# Tuning a minibinder against a MarR family regulator

The target is a MarR family winged helix-turn-helix transcriptional regulator from an unclassified Nonomuraea; the sequence may cover just one domain.

Target sequence: MDDSAWHIEEASLVLVEATLDAMAALGDLSVPRLRVLLAVDRHGPMNLRSLAGRLDMSLSAAGRVVDRLDTAGLLSRAPAAHSRREIRITTTPAGREVLERLRAARRQRIGQALEKLAPDDHATLVRVLRRLTEAADS

Starting binder, 63 residues: SILKELADPLREFKSRAEARLKVAGSKDAEHLKKLIARISNILSRVAKAIKKDAAEAGEDDDQ

Computed backbone of the complex, before any changes:
């Protein structure tokens, strides 16, 4: 039975579940908060307009999410060095820690699934997945 | 959003699994039933997350 794509589709459910589980474990972290936190962490300091544009959010919606993350201590606002009218949004050490815990929880969930494989199968899977990722990106 | 983009492929995969279940032998049927239940659970969790996403991003009348 030629079900190669089917098996990959079924295996991908582990990844989706691991992400959903990790979000729940971090106090039910919402998708908008995660998207904002990741964008600011990855791309560095930015203003609200740039953030809203990157995430295809309205300015008011992005502002509300940033307000909640700021109140939670995960983001910080400060005037830009070049212009006091432009507010620069950055991740805090606490915000970076939340992202690291999300990544660690996700890896732990995936690792639990991988532990059920024989060592040779585990090594082979990692090697082949790297090559599959390269092929999909080309 | 990313969650909405995931829901359609998952519904399509669920539909293909349901079609296979209709013609499956008893051994495959048990696996397919478990797979369908797993996909349904994921879809429910995604729908809940989309609802939370919309409430925080859009016109949120509560908080």
């Amino acid at each position: 039975m030629d079900d190669s794509a089917w098996h990959i589709e079924e295996a991908s459910l582990v990844l989706v579940e691991a992400t959903l589980d990790a979000m729940a474990a971090l106090g039910d972290l919402s998708v908008p908060r995660l998207r904002v936190l990741l964008a600011v962490d990855r791309h560095g300091p930015m203003n609200l307009r740039s953030l809203a544009g990157r995430l295809d959010m309205s300015l008011s919606a992005a502002g509300r999410v940033v307000d909640r993350l700021d109140t939670a201590g995960l983001l910080s606002r400060a005037p830009a060095a070049h212009s006091r009218r432009e507010i620069r949004i950055t991740t805090t050490p606490a915000g970076r820690e939340v992202l690291e815990r999300l990544r660690a929880a996700r890896r732990q969930r995936i690792g639990q699934a991988l532990e059920k494989l024989a060592p040779d199968d585990h090594a082979t899977l990692v090697r082949v997945l790297r090559r599959l990722t390269e092929a999909a990106d080309s | 959003s990313i969650l909405k983009e995931l829901a359609d492929p998952l519904r399509e995969f669920k539909s293909r699994a349901e079609a296979r279940l209709k013609v499956a032998g008893s051994k495959d049927a048990e696996h397919l039933k478990k797979l369908i239940a797993r996909i349904s659970n994921i879809l429910s969790r995604v729908a809940k997350a989309i609802k939370k996403d919309a409430a925080e991003a859009g016109e949120d009348d509560d908080q």

The target site is mostly helical. It runs from Asp3 and Trp6 through a stretch of acidic and hydrophobic residues, past the loop at Asp28 and Ser30, to Pro32 and its neighbors, and includes Arg64 and Arg68. The binder meets it with two helices.

All structures and binding verdicts here come from computation, not experiment. Each candidate is made from, and compared with, the best design so far, called the template.

## Candidate 1

Q: What do F13R and E59T do?

A: The candidate ranks worse and is dropped. On binder helix 1, Phe13 lies against target Trp6, Glu9 and Glu10, whereas arginine reaches only Glu9. Lost aromatic packing is a plausible cause, though Thr59 also gives up a marginal contact with target Arg64.

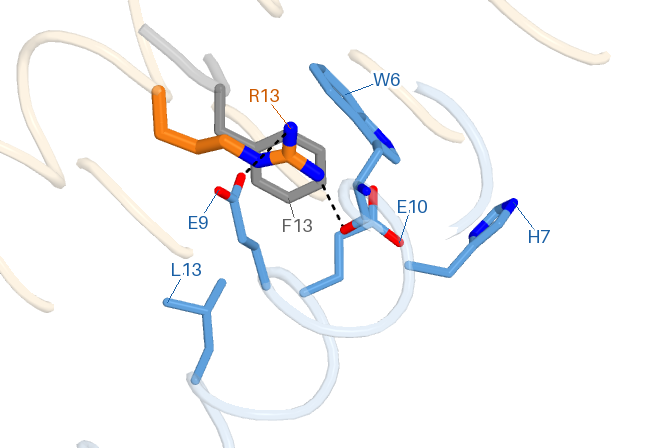
F13R near target Trp6, Glu9 and Glu10, with the old side chain gray, the new one orange and target residues blue. Dashes in these pictures mark polar contacts in a single prediction; the text counts only contacts that most of the models share.

## Candidate 2

Q: How do A17I and R20L fare?

A: They rank far worse and are discarded. In the template, both helix 1 positions touch target Trp6, and Arg20 forms a salt bridge with target Asp3. Leucine cannot make that bridge and isoleucine may crowd the ring, but the candidate cannot be placed reliably enough to check.

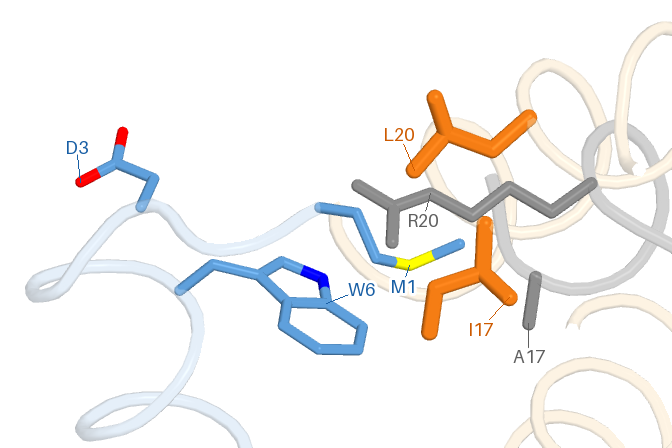
A17I and R20L near target Asp3 and Trp6.

## Candidate 3

Q: What follows from F13H with K52Q?

A: The pair is predicted to impair binding, so the template stays. His13 keeps phenylalanine's three partners, while Gln52 on helix 2 loses a salt bridge to target Asp28 and contact with Ser30. Either that loss or the more polar ring could be responsible.

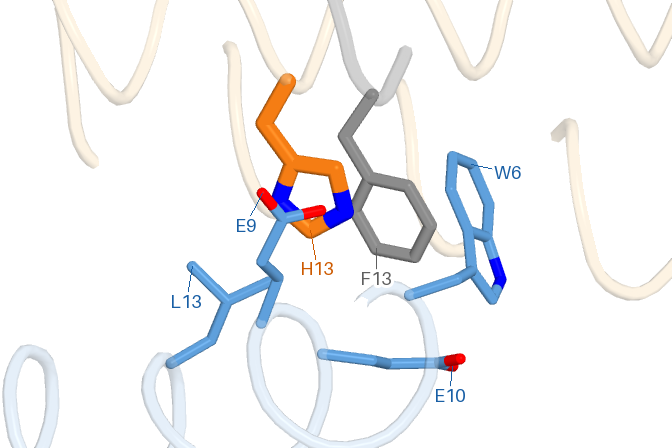
F13H beside target Trp6, Glu9 and Glu10.

## Candidate 4

Q: How about R38F and G58E?

A: This combination is computed to be unfavorable and is set aside. Phe38 on helix 2 still meets target Leu13 and Glu17 but lacks arginine's salt bridge to Glu17; binder Glu58 makes no lasting contact. Extra packing elsewhere around Leu13 apparently cannot compensate.

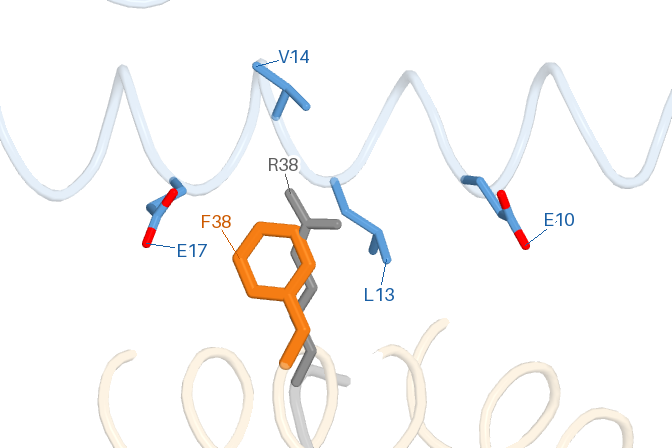
R38F beside target Leu13 and Glu17.

## Candidate 5

Q: What is the effect of D8N and A57E?

A: The ranking is about level, and neither is kept. Binder position 8 stays off the interface. Glu57, late in helix 2, gains contact with target Pro32 and a backbone hydrogen bond to Arg64, which also pairs with binder Asp60. The added contacts do not explain the flat result.

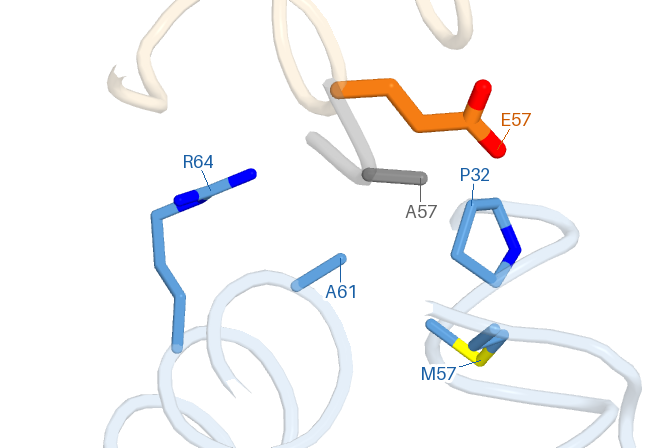
A57E near target Pro32, Ala61 and Arg64.

## Candidate 6

Q: What does R38L do alone?

A: It ranks worse, so Arg38 stays. Leucine keeps target Leu13 but loses Glu17, as does binder Ile42. Both hydrophobic replacements suggest that this position needs a positive charge as well as a long side chain.

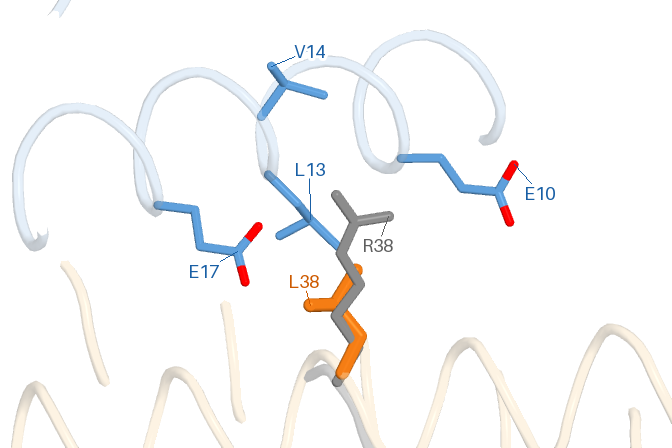
R38L near target Leu13 and Glu17.

## Candidate 7

Q: Where do L35F and V46T land?

A: They rank far worse and are rejected. On template helix 2, Leu35 nestles against target Trp6 and Glu10, while Val46 grazes target Leu20. Phenylalanine may be too bulky beside Trp6, but with no dependable model of the complex the cause remains uncertain.

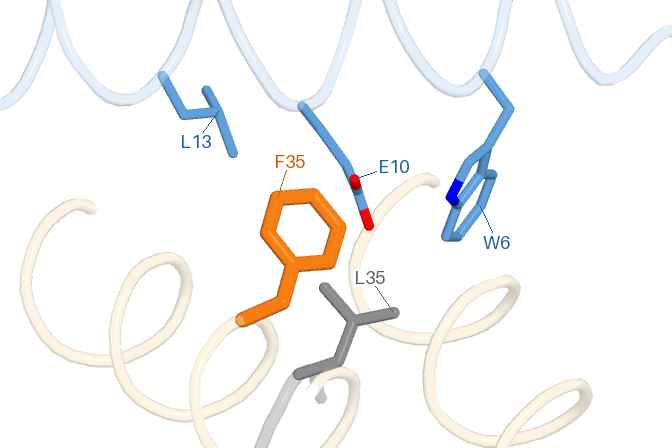
L35F near target Trp6, Glu10 and Leu13.

## Candidate 8

Q: What happens with I2P and P9R?

A: The candidate ranks better and becomes the template. Pro2 touches target Arg35, where isoleucine had no stable partner; binder position 9 has none before or after. Binder Glu56 also gains a salt bridge to target Arg68. Proline generally suits a helix's start better than its middle, so either mutation could contribute.

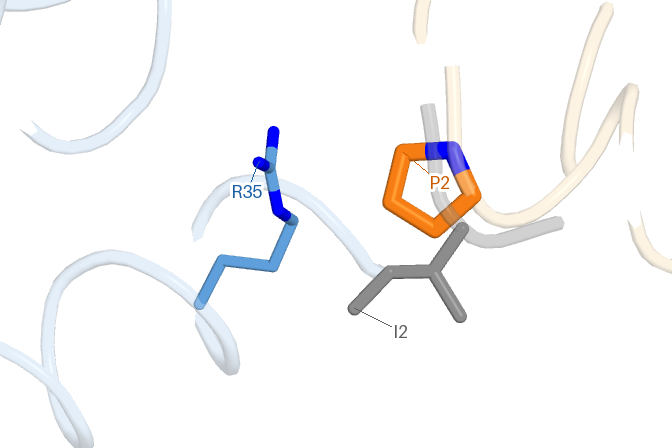
I2P beside target Arg35.

## Candidate 9

Q: How do L6E and A57D compare with the template?

A: Predicted binding is essentially unchanged, and the template stays. Binder position 6 touches target Val16 either way. Asp57 gains salt bridges to target Arg64 and Arg68, a benefit perhaps offset by placing a charge against hydrophobic Val16.

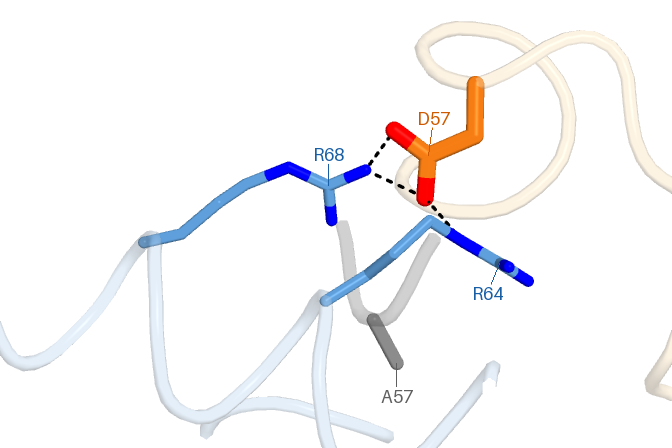
A57D near target Arg64 and Arg68, with the old binder overlaid on the new pose.

## Candidate 10

Q: What comes of R16Q and E59Q?

A: They are computed to be roughly neutral and are not adopted. Gln16 trades a salt bridge with target Glu9 for contact with Trp6, and Gln59 loses a bridge to target Arg64. These bridges seem dispensable, unless the new packing compensates.

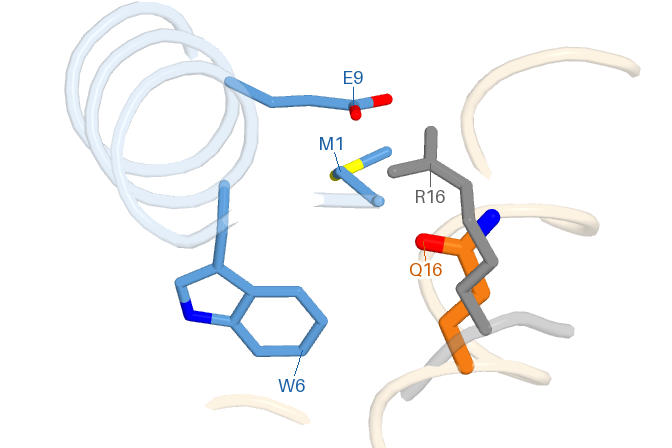
R16Q near target Trp6 and Glu9.

## Candidate 11

Q: What does A49L change?

A: It is predicted to improve binding and joins the template. Ala49 on helix 2 has no persistent contact, whereas leucine just reaches target Leu20 and Met23. Covering this hydrophobic patch probably helps, although the contacts are light.

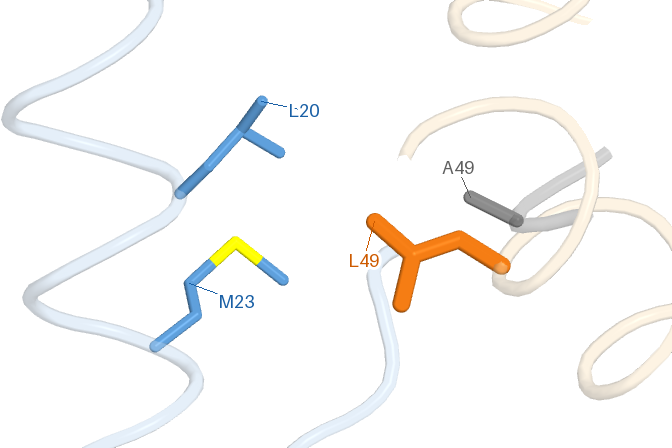
A49L near target Leu20 and Met23.

## Candidate 12

Q: How do L35N and E56A perform?

A: The result is computed to be unfavorable, and both are dropped. Asn35 hydrogen-bonds to target Glu10 but leaves Trp6. Ala56 loses a hydrogen bond to target Ser30, a salt bridge to Arg33 and contact with Arg68. Either end of helix 2 could account for the decline.

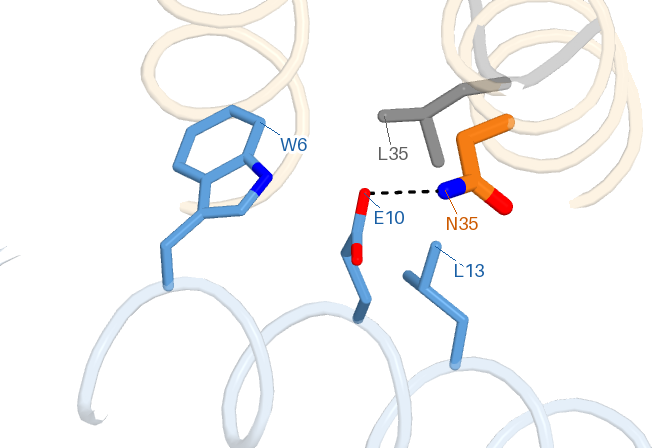
L35N near target Trp6 and Glu10.

## Candidate 13

Q: What about L3W?

A: It ranks worse, leaving Leu3 in place. Early in helix 1, leucine touches target Val31; tryptophan adds Leu20 and Met23. More contact does not explain a worse rank, though the large ring might compete for space with binder Leu49.

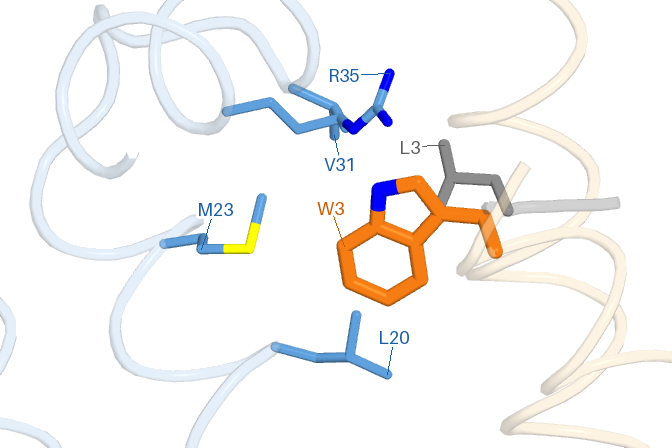
L3W near target Leu20, Met23 and Val31.

## Candidate 14

Q: Where does E12Q rank?

A: It roughly ties with the template, which stays. Binder Glu12 lay near the like charge of target Glu9 in the starting design, but in this template it has no consistent contact, and neither does glutamine. There seems little repulsion to relieve.

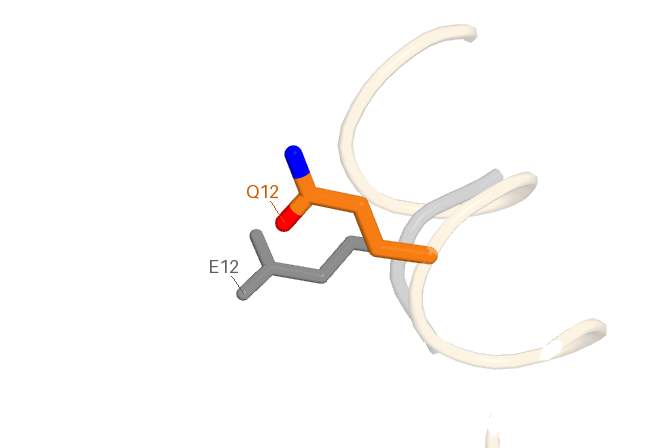
E12Q, with no target residue close enough to draw.

## Candidate 15

Q: What results from S1D and K52A?

A: The ranking hardly moves, and neither is retained. Binder position 1 remains unengaged, while Ala52 loses all of lysine's interactions with target Asp28. That bridge appears optional, which points toward His13 as the likelier problem in candidate 3, albeit on a different template.

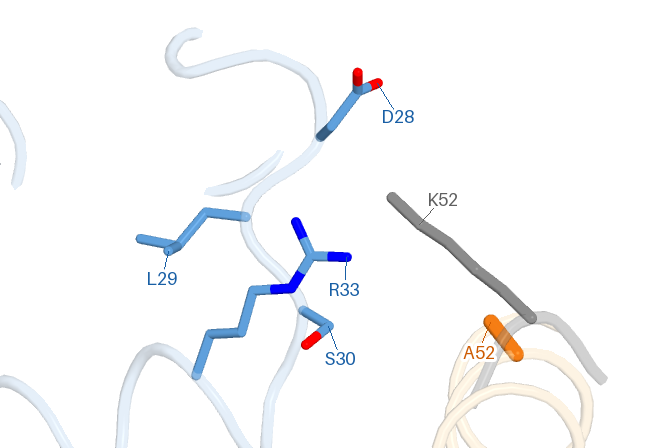
K52A near target Asp28 and Ser30.

## Candidate 16

Q: What do D53S and A57L bring?

A: Together they are computed to be favorable, giving a new template. Ser53 maintains contact with target Pro32. Where Ala57 only brushed target Arg64, Leu57 makes a backbone hydrogen bond to it and rests on Pro32. Glu57 made those same contacts without benefit, so a less charged, more hydrophobic surface around Pro32 may matter, though neither mutation is tested alone.

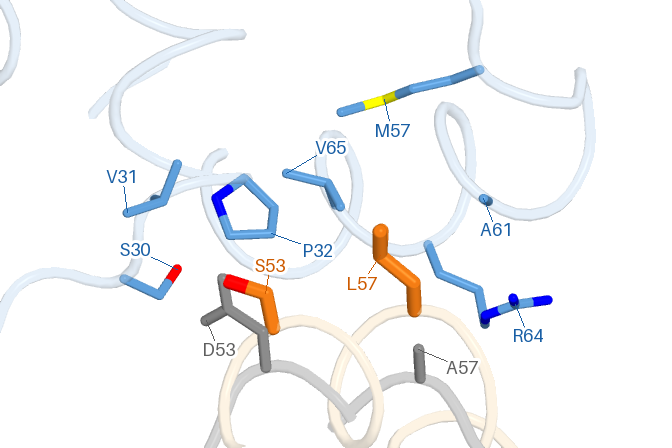
D53S and A57L near target Pro32 and Arg64.

## Candidate 17

Q: How do A17E and D60N turn out?

A: They are predicted to impair binding and are left out. Binder Glu17 adds a hydrogen bond to target Trp6, but binder Phe13 loses its contact with that ring. Position 60 has no regular partner in either form, so disturbed packing around Trp6 is the likelier cause.

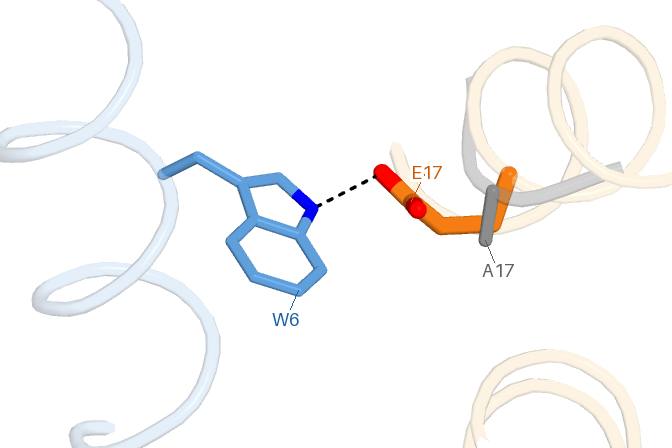
A17E beside target Trp6.

## The final design

Candidate 16 is the overall best, carrying I2P, P9R, A49L, D53S and A57L. It ranks far better than the start, and its interface is predicted with confidence.

Final sequence: SPLKELADRLREFKSRAEARLKVAGSKDAEHLKKLIARISNILSRVAKLIKKSAAELGEDDDQ

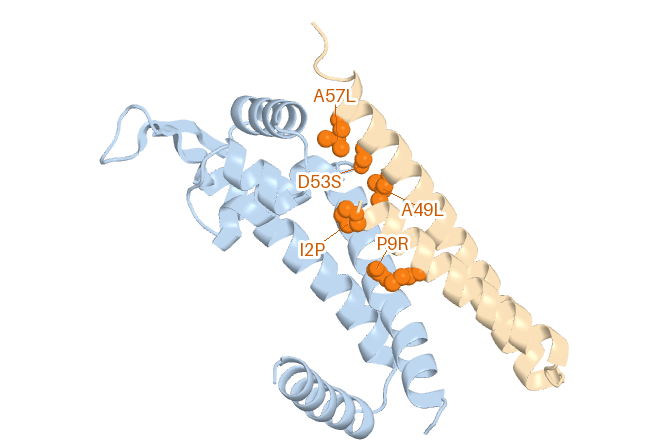
The final complex, with the target pale blue, the binder pale orange and side chains that differ from the start as orange spheres.

## What this target wants

The predictions favor a close fit around target Trp6: aromatic Phe13, small Ala17, aliphatic Leu35, and Arg20, which also pairs with target Asp3. Every candidate altering this group ranks worse, though each carries two mutations. In the middle of the site, they favor positively charged Arg38 opposite target Glu17. Binder Ile42 and Arg45 extend that surface but are never varied.

Farther along, the predictions favor hydrophobic Leu49 against target Met23 and Val31, and uncharged Ser53 with Leu57 around Pro32. Acidic Glu56 engages target Ser30 and Arg33. On helix 1, Pro2 and Arg9 are favored as a pair.

They argue against bulkier or more polar replacements around target Trp6, hydrophobic substitutes for binder Arg38, and tryptophan at binder position 3. Adding or removing salt bridges to target Asp28 or Arg64 shows little predicted effect in the combinations that leave the Trp6 group intact.